Student: How does a minibinder hold a surface where exposed hydrophobic side chains lie among charged ones, many of them acidic? The target is a response regulatory domain-containing protein from Alphaproteobacteria.

Target sequence: MASQTLQGCRILIVEDEFLLADDLAHVLDDAGATVLGPVPSVRDALELIAGEKAIDFAVLEVNLHGDMVFPVADALVARSVPFVFATGYDEWSLPERFFTVPRLEKPFRPERLSSKLEPLISCGAQQHH

Starting binder: PGYYENEPDPDYAMLARIDRLLSDLVERAAASGSEELARRAEEIEREVQAVMRPIAAEIRRRQ

In silico complex, binder last:
């Protein structure tokens, strides 16, 4: 049985590539999280954030069809929601204000996503006995 | 998009192809200069991906 270390966590996924977004959602769901989205665009992500009363964490693809995710990241900062960027090998493309944000380097294998995310997400640890 | 290099399932390949076409549509709509067309294309992408999600779940279940 997969670990339920993220039980009770509400986690937003912003990712424009369907298969990757679906794999991320599956891994988080299998770990007990409630997945918000996935949503593929900055517009959809901002609408979801505005409509959700509780978001515990987010996984953000940096480049969404040529739109950078940074307005979404700024909205999450304003709500004190922690997040990570999912990014390729080009880390110098991030604005300086996000340099301390954790990064998941792509490509990554779906079966390893849970172990990469769990240390970065604290909500489940508080709710898991 | 990278990490599916060893996944030959033809149903996943079909979903990836649909998603690539949706991405192209969204990019072209954004380039049109019409905010409404861009918004509509992004909405269509989200809705089609929502239909694709249970299909992907069914594929996973058979494995």
């Amino acid at each position: 049985m997969a670990s339920q270390t993220l039980q009770g966590c509400r986690i937003l996924i912003v990712e424009d590539e369907f298969l990757l977004a679906d794999d991320l959602a599956h891994v988080l769901d299998d770990a007990g999280a409630t997945v918000l989205g996935p949503v593929p665009s900055v517009r959809d992500a901002l609408e979801l954030i505005a409509g959700e009363k509780a978001i515990d964490f987010a996984v953000l693809e940096v480049n969404l069809h040529g739109d950078m995710v940074f307005p979404v990241a700024d909205a999450l900062v304003a709500r004190s929601v922690p997040f990570v960027f999912a990014t390729g090998y080009d880390e110098w493309s991030l604005p300086e204000r996000f340099f301390t944000v954790p990064r998941l380097e792509k490509p990554f294998r779906p079966e390893r996503l849970s172990s990469k995310l769990e240390p970065l997400i604290s909500c489940g640890a508080q709710q898991h006995h | 998009p990278g990490y599916y290099e060893n996944e030959p399932d033809p149903d996943y390949a079909m979903l990836a192809r649909i998603d690539r076409l949706l991405s192209d549509l969204v990019e072209r709509a954004a380039a049109s200069g019409s905010e409404e067309l861009a918004r509509r294309a992004e909405e269509i992408e989200r809705e089609v991906q929502a239909v694709m999600r249970p299909i992907a779940a069914e594929i996973r279940r058979r494995q």

Tutor: It has to cover nonpolar groups while leaving charges with either partners or water. This binder has 63 residues, with an opening loop and two helices. All structures and changes in binding here come from computation, not measurement.

Student: What does p.Glu45Gln do in the binder's second helix?

Tutor: The candidate is a far poorer predicted binder. Glu45 lies against the target's Pro40 and His65 and hydrogen-bonds to that histidine. Glutamine has nearly the same shape but no charge, and with it the binder cannot be placed reliably, which suggests that the carboxylate matters.

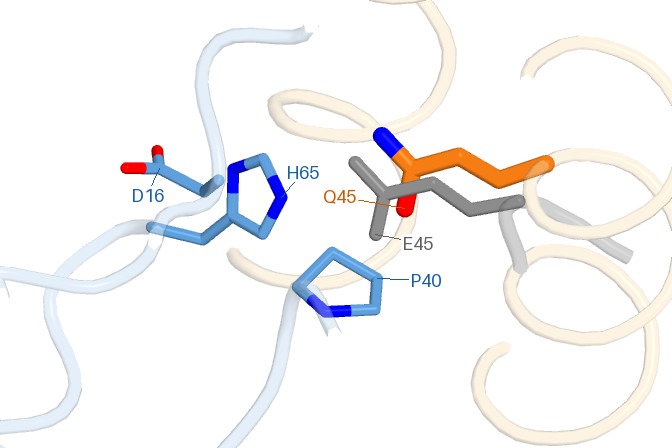
The p.Glu45Gln site, with the old side chain gray, the new one orange, and target residues Asp16, Pro40 and His65 blue. Here and below, any dashes link polar atoms that lie close in one sampled model; the discussion ignores those that don't recur across predictions.

Student: And p.Arg60Gln, near the end of that helix?

Tutor: The modelled interface deteriorates sharply. Arg60 forms salt bridges with the target's Asp22 and Asp23 and rests on its His26. The candidate has no dependable bound arrangement, plausibly because a shorter, neutral side chain cannot replace those charge pairs.

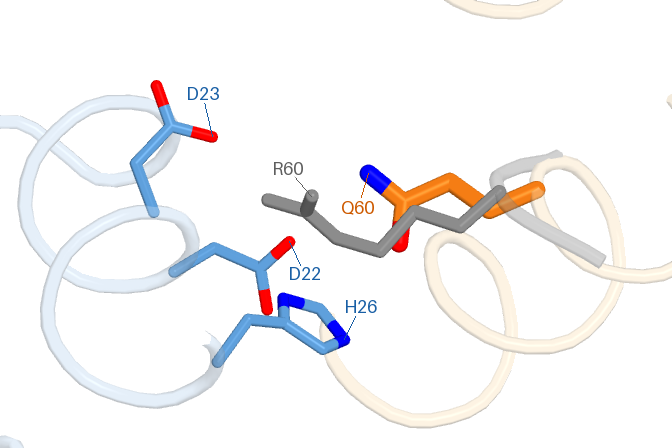
The p.Arg60Gln site with target Asp22, Asp23 and His26.

Student: What about p.Tyr3Ile in the opening loop?

Tutor: It is predicted to be deleterious. Tyr3 touches the target's Leu20 and Pro110 and hydrogen-bonds to its Asp23. Isoleucine has neither ring nor hydroxyl, but the candidate's placement is too uncertain to show what causes the decline.

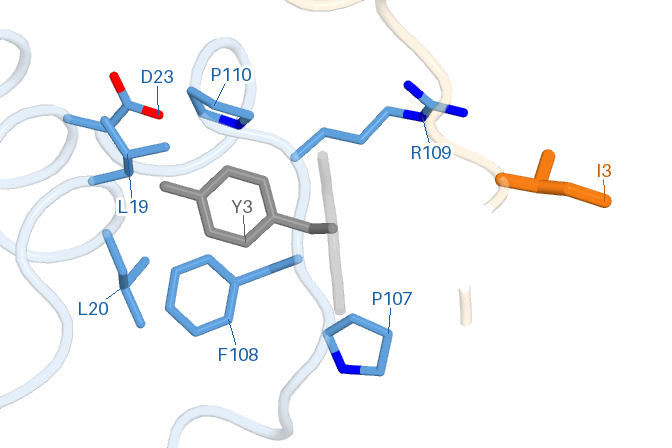
The edit p.Tyr3Ile, overlaid on the earlier pose near target Leu20, Asp23 and Pro110.

Student: And p.Tyr3Arg at the same position?

Tutor: This is a better predicted binder, and it replaces the start as the running best. Arg3 gives up the tyrosine's contacts and finds no lasting partner, so contacts do not explain the gain. Positive charge might suit a broadly acidic surface, but that is conjecture.

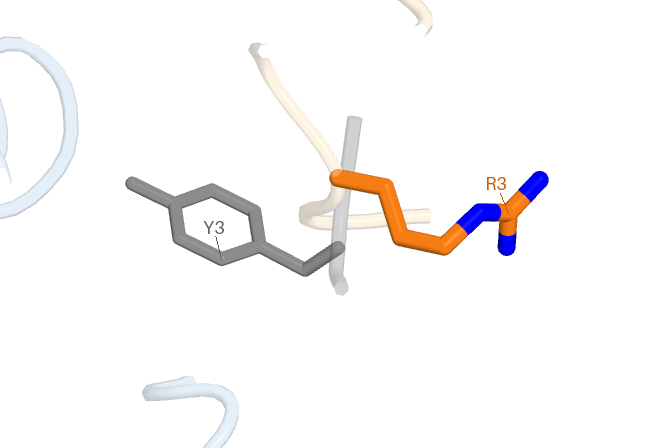
The p.Tyr3Arg site, with no target residue near enough to draw.

Student: How does p.Arg60Tyr fare on that background?

Tutor: It is predicted to be strongly deleterious. In the running best, Arg60 pairs with target Asp22 and leans on target His26; with tyrosine, no trustworthy complex emerges. Neither an amide nor an aromatic ring substitutes here, pointing to a need for arginine's charge and reach.

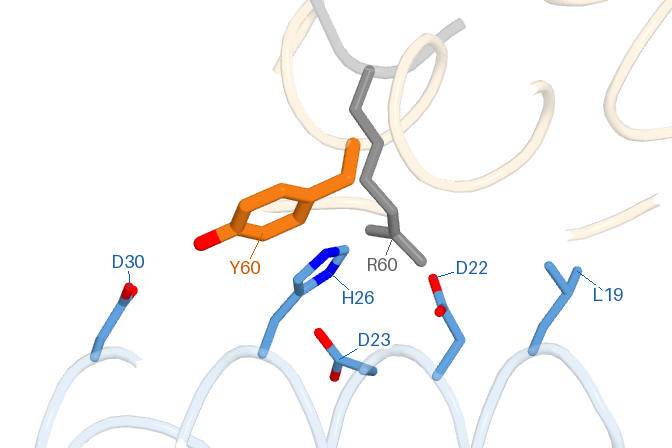
The edit p.Arg60Tyr, overlaid on the earlier pose near target Asp22, Asp23 and His26.

Student: What follows from p.Glu45Ala?

Tutor: The result is a much poorer predicted binder, with no settled position on the target. A methyl group cannot hydrogen-bond to target His65 and offers little to target Pro40. Since glutamine also fares badly, size alone is probably not what glutamate supplies.

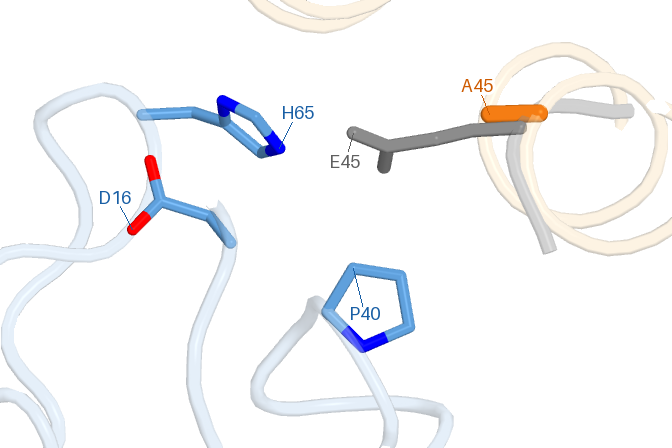
The edit p.Glu45Ala, overlaid on the earlier pose near target Asp16, Pro40 and His65.

Student: In the first helix, what does p.Glu27Leu do?

Tutor: It is predicted to be neutral, so Glu27 stays. Both side chains lie against the target's His65. Unlike binder Glu45, which hydrogen-bonds to the same histidine, this glutamate seems to offer only a surface that leucine can also provide.

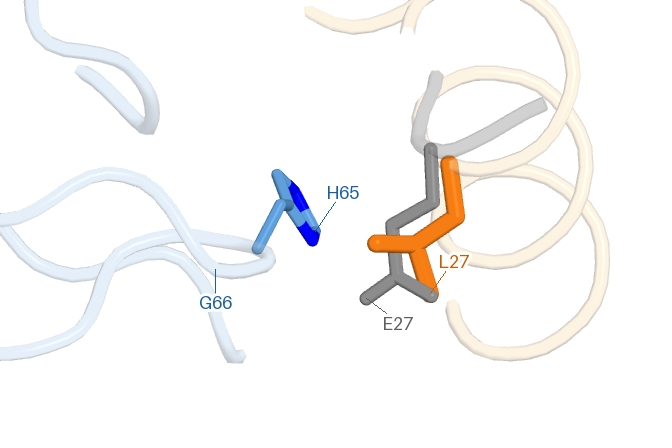
The p.Glu27Leu site with target His65 and Gly66.

Student: And p.Tyr12Arg, earlier in that helix?

Tutor: The modelled interface improves greatly, and Arg12 joins Arg3 in the running best. Arginine keeps the tyrosine's contact with target Leu19 and adds a salt bridge to target Asp23. A hydrocarbon stem with a charged tip likely suits a leucine beside an acid. Elsewhere, binder Leu15 gains contact with target Phe18 as binder Arg53 loses it, and binder Arg60 gains a hydrogen bond to target His26.

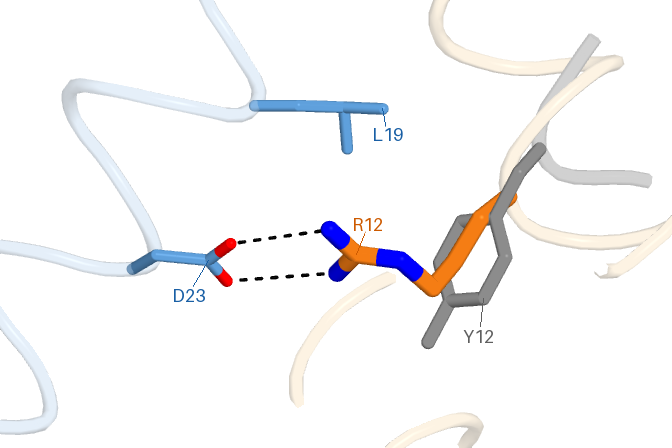
The p.Tyr12Arg site with target Leu19 and Asp23.

Student: What happens with p.Glu7Gln in the loop?

Tutor: Predicted binding is about the same, and the edit is not kept. Glu7 only grazes target Leu19, whereas glutamine settles against it. Removing a charge may make that approach easier, but an added contact need not bring a benefit.

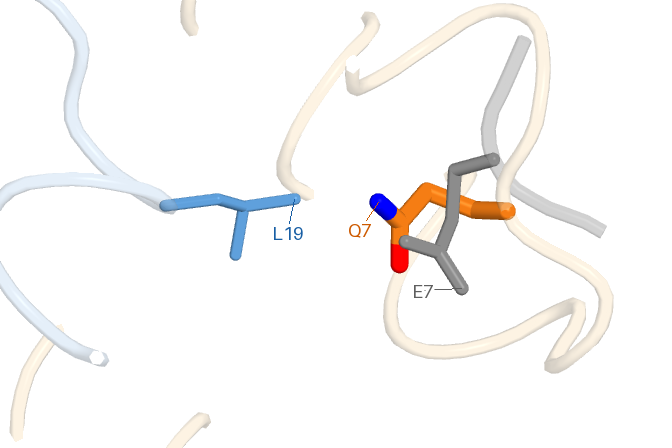
The p.Glu7Gln site with target Leu19.

Student: How about p.Ala16Trp in the first helix?

Tutor: The modelled interface deteriorates severely. Ala16 sits just within reach of target Leu19, and the tryptophan candidate cannot be positioned with confidence. There may be too little room for an indole ring, since a light contact does not imply an empty pocket.

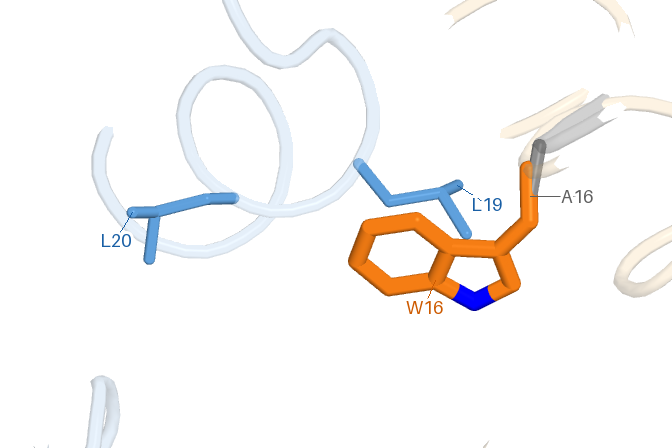
The edit p.Ala16Trp, overlaid on the earlier pose near target Leu19 and Leu20.

Student: And p.Arg39Ile in the second helix?

Tutor: The candidate is neither a better nor a poorer predicted binder, so Arg39 remains. Either residue rests against the target's Arg43. Isoleucine removes one of two neighbouring positive charges without evident reward, while binder Arg60 loses its hydrogen bond to target His26.

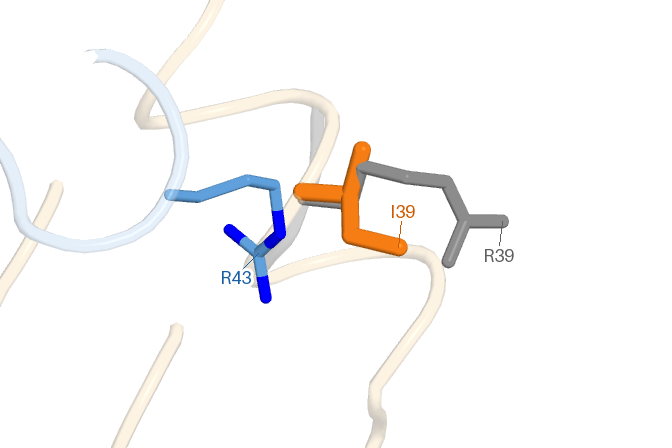
The p.Arg39Ile site with target Arg43.

Student: One turn along, what does p.Glu42Gln do?

Tutor: The modelled interface holds level, and the running best is unchanged. Both residues touch target Ser41, but the salt bridge to target Arg43 becomes a hydrogen bond. Relief of repulsion from target Asp67 may offset that. Hydrogen bonds from binder Ser23 to target His65 and from binder Arg60 to target His26 also disappear.

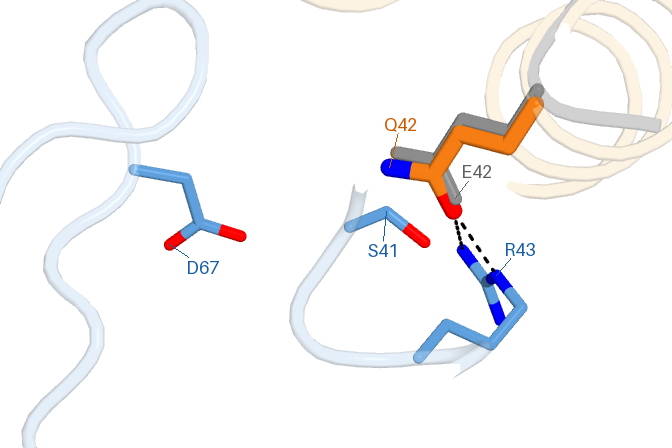
The p.Glu42Gln site with target Ser41, Arg43 and Asp67.

Student: What about p.Gln49Trp, midway along that helix?

Tutor: It is predicted to be beneficial and is carried forward. Gln49 touches the target's Phe18 and Pro40. Tryptophan keeps those neighbours and extends to the target's Asp16, Glu17, Ala21 and Pro38. Its broad ring probably covers surface that glutamine leaves open, outweighing the lost hydrogen bond between binder Ser23 and target His65.

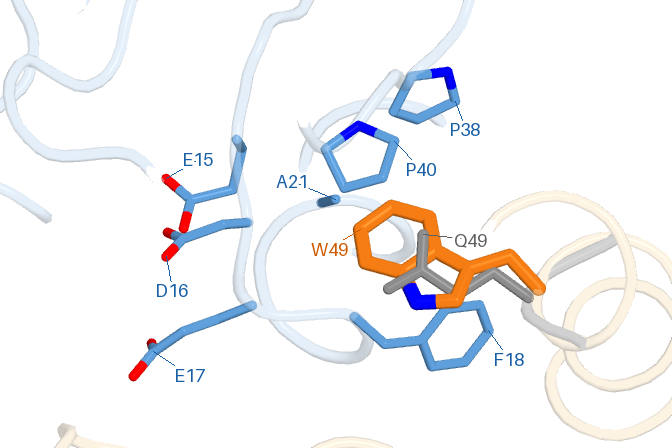
The p.Gln49Trp site with target Asp16, Glu17, Phe18, Ala21, Pro38 and Pro40.

Student: Back in the loop, how does p.Arg3Phe compare?

Tutor: It is a comparable predicted binder, and Arg3 stays. In the running best, Arg3 now lies against target Lys106 despite their like charges. Phenylalanine meets target Pro107 and Phe108 instead, and binder Ala16 closes on target Leu19. Positive charge therefore seems dispensable here, at least on this background.

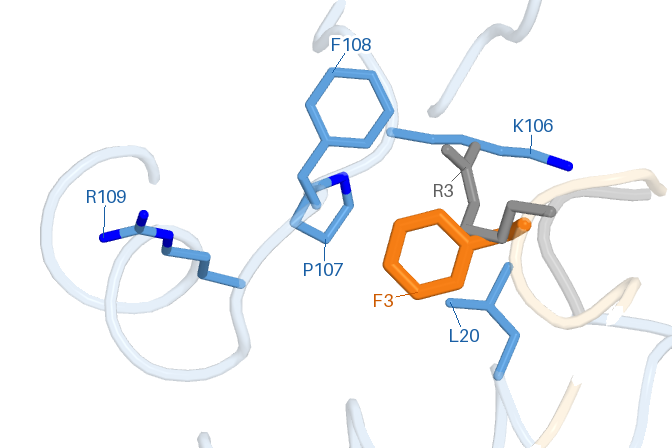
The p.Arg3Phe site with target Lys106, Pro107 and Phe108.

Student: And next door, p.Gly2Pro?

Tutor: The edit is predicted to be neutral and is left behind. Gly2 skims target Glu17, and proline makes no persistent contact. Exchanging the most flexible residue for the most constrained suggests that little depends on backbone freedom here.

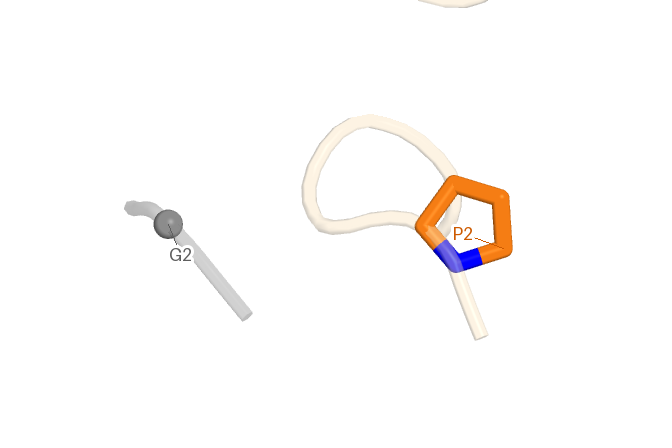
The p.Gly2Pro site, with no target residue near enough to draw.

Student: What does p.Glu27Asn change?

Tutor: Predicted binding hardly moves, so the running best stands. The shorter asparagine nearly loses touch with target His65, while binder Arg46 gains packing against target Asp44. Together with the leucine result, this implies a tolerant position.

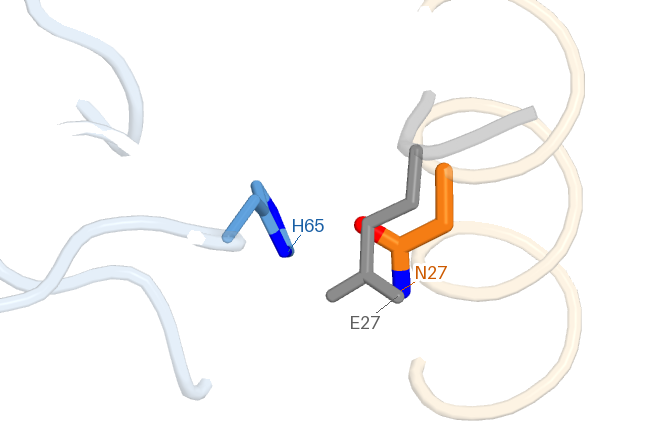
The p.Glu27Asn site with target His65.

Student: How does p.Gly2Tyr turn out?

Tutor: The modelled interface neither improves nor deteriorates, and glycine is retained. Tyrosine, like glycine, only brushes target Glu17, although binder Ala16 gains contact with target Leu19. The added ring apparently finds nothing useful to cover.

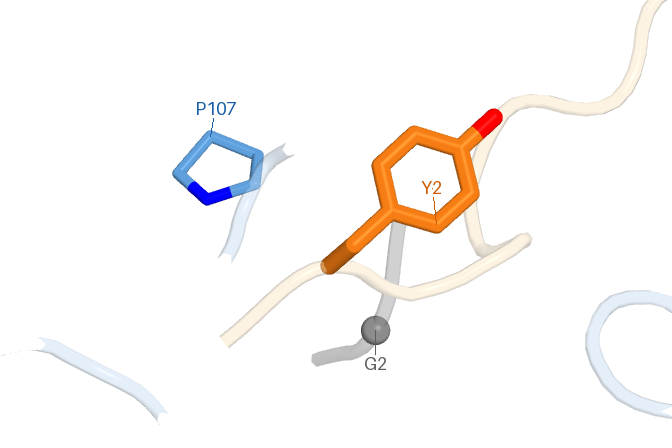
The p.Gly2Tyr site with target Pro107.

Student: And p.Tyr4Phe, also in the loop?

Tutor: It is predicted to be neutral, so Tyr4 stays. Tyrosine lies on the target's Leu19 and Leu20 and hydrogen-bonds to its Asp23. Phenylalanine loses these contacts and scarcely reaches target Glu17. They may contribute little, perhaps because binder Arg12 also engages target Leu19 and Asp23.

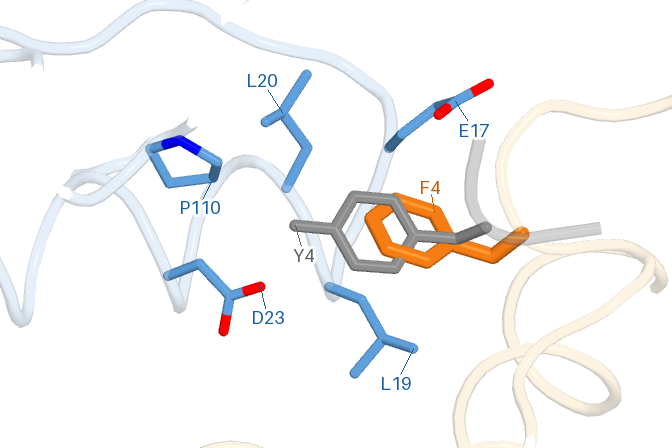
The p.Tyr4Phe site with target Glu17, Leu19, Leu20 and Asp23.

Student: What is the effect of p.Arg12Gly?

Tutor: It gives a poorer predicted binder, and Arg12 is kept. Glycine loses the salt bridge to target Asp23 and most contact with target Leu19, and it may also loosen the helix. Binder Tyr4 loses its hydrogen bond to target Asp23, and binder Leu15 leaves target Phe18. Binder Asp19 gains contact with target Glu17 and a hydrogen bond to the backbone of target Leu19, evidently too little to compensate.

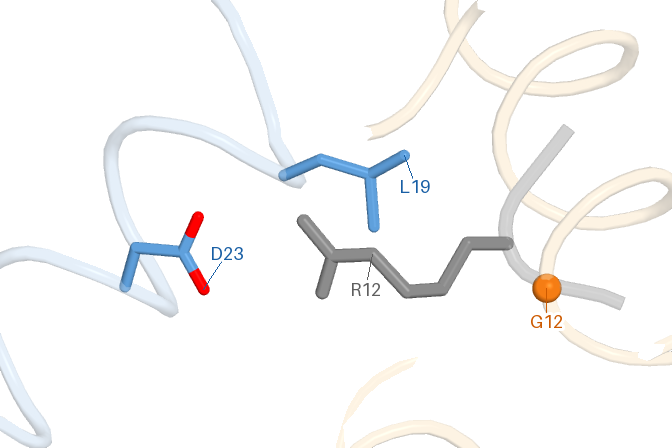
The p.Arg12Gly site with target Leu19 and Asp23.

Student: Which design ranks highest overall?

Tutor: The one carrying p.Tyr3Arg + p.Tyr12Arg + p.Gln49Trp. It is a far better predicted binder than the start, with a confidently modelled interface.

Its sequence: PGRYENEPDPDRAMLARIDRLLSDLVERAAASGSEELARRAEEIEREVWAVMRPIAAEIRRRQ

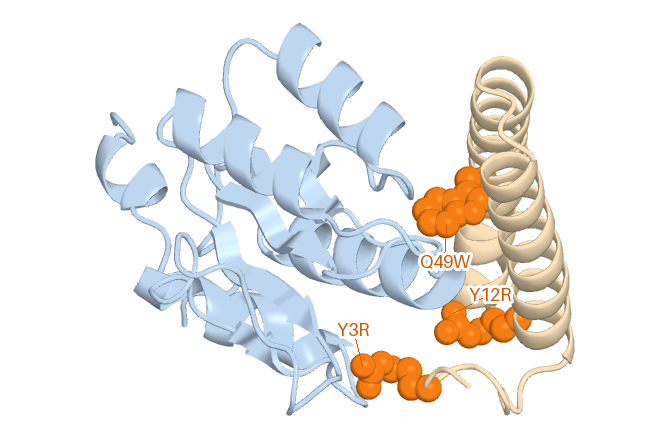
The whole complex, with the target pale blue, the binder pale orange, and side chains that differ from the start as orange spheres.

Student: So what does this target want from a binder?

Tutor: The predictions favor charged anchors around a nonpolar centre. Binder positions 12 and 60 prefer arginine, reaching the target's Asp23 and Asp22 respectively, while position 45 prefers glutamate beside target His65. Position 49 benefits from a broad aromatic ring over target Phe18, Pro38 and Pro40. Binder Leu15, Asp19, Met52 and Ala56 also surround that phenylalanine, though no edit tests them.

Binder positions 2, 4, 7, 27, 39 and 42 tolerate the replacements tried, and position 3 follows no simple rule. The predictions argue against neutral replacements at 45 or 60, glycine at 12, isoleucine at 3, and a side chain as bulky as tryptophan at 16.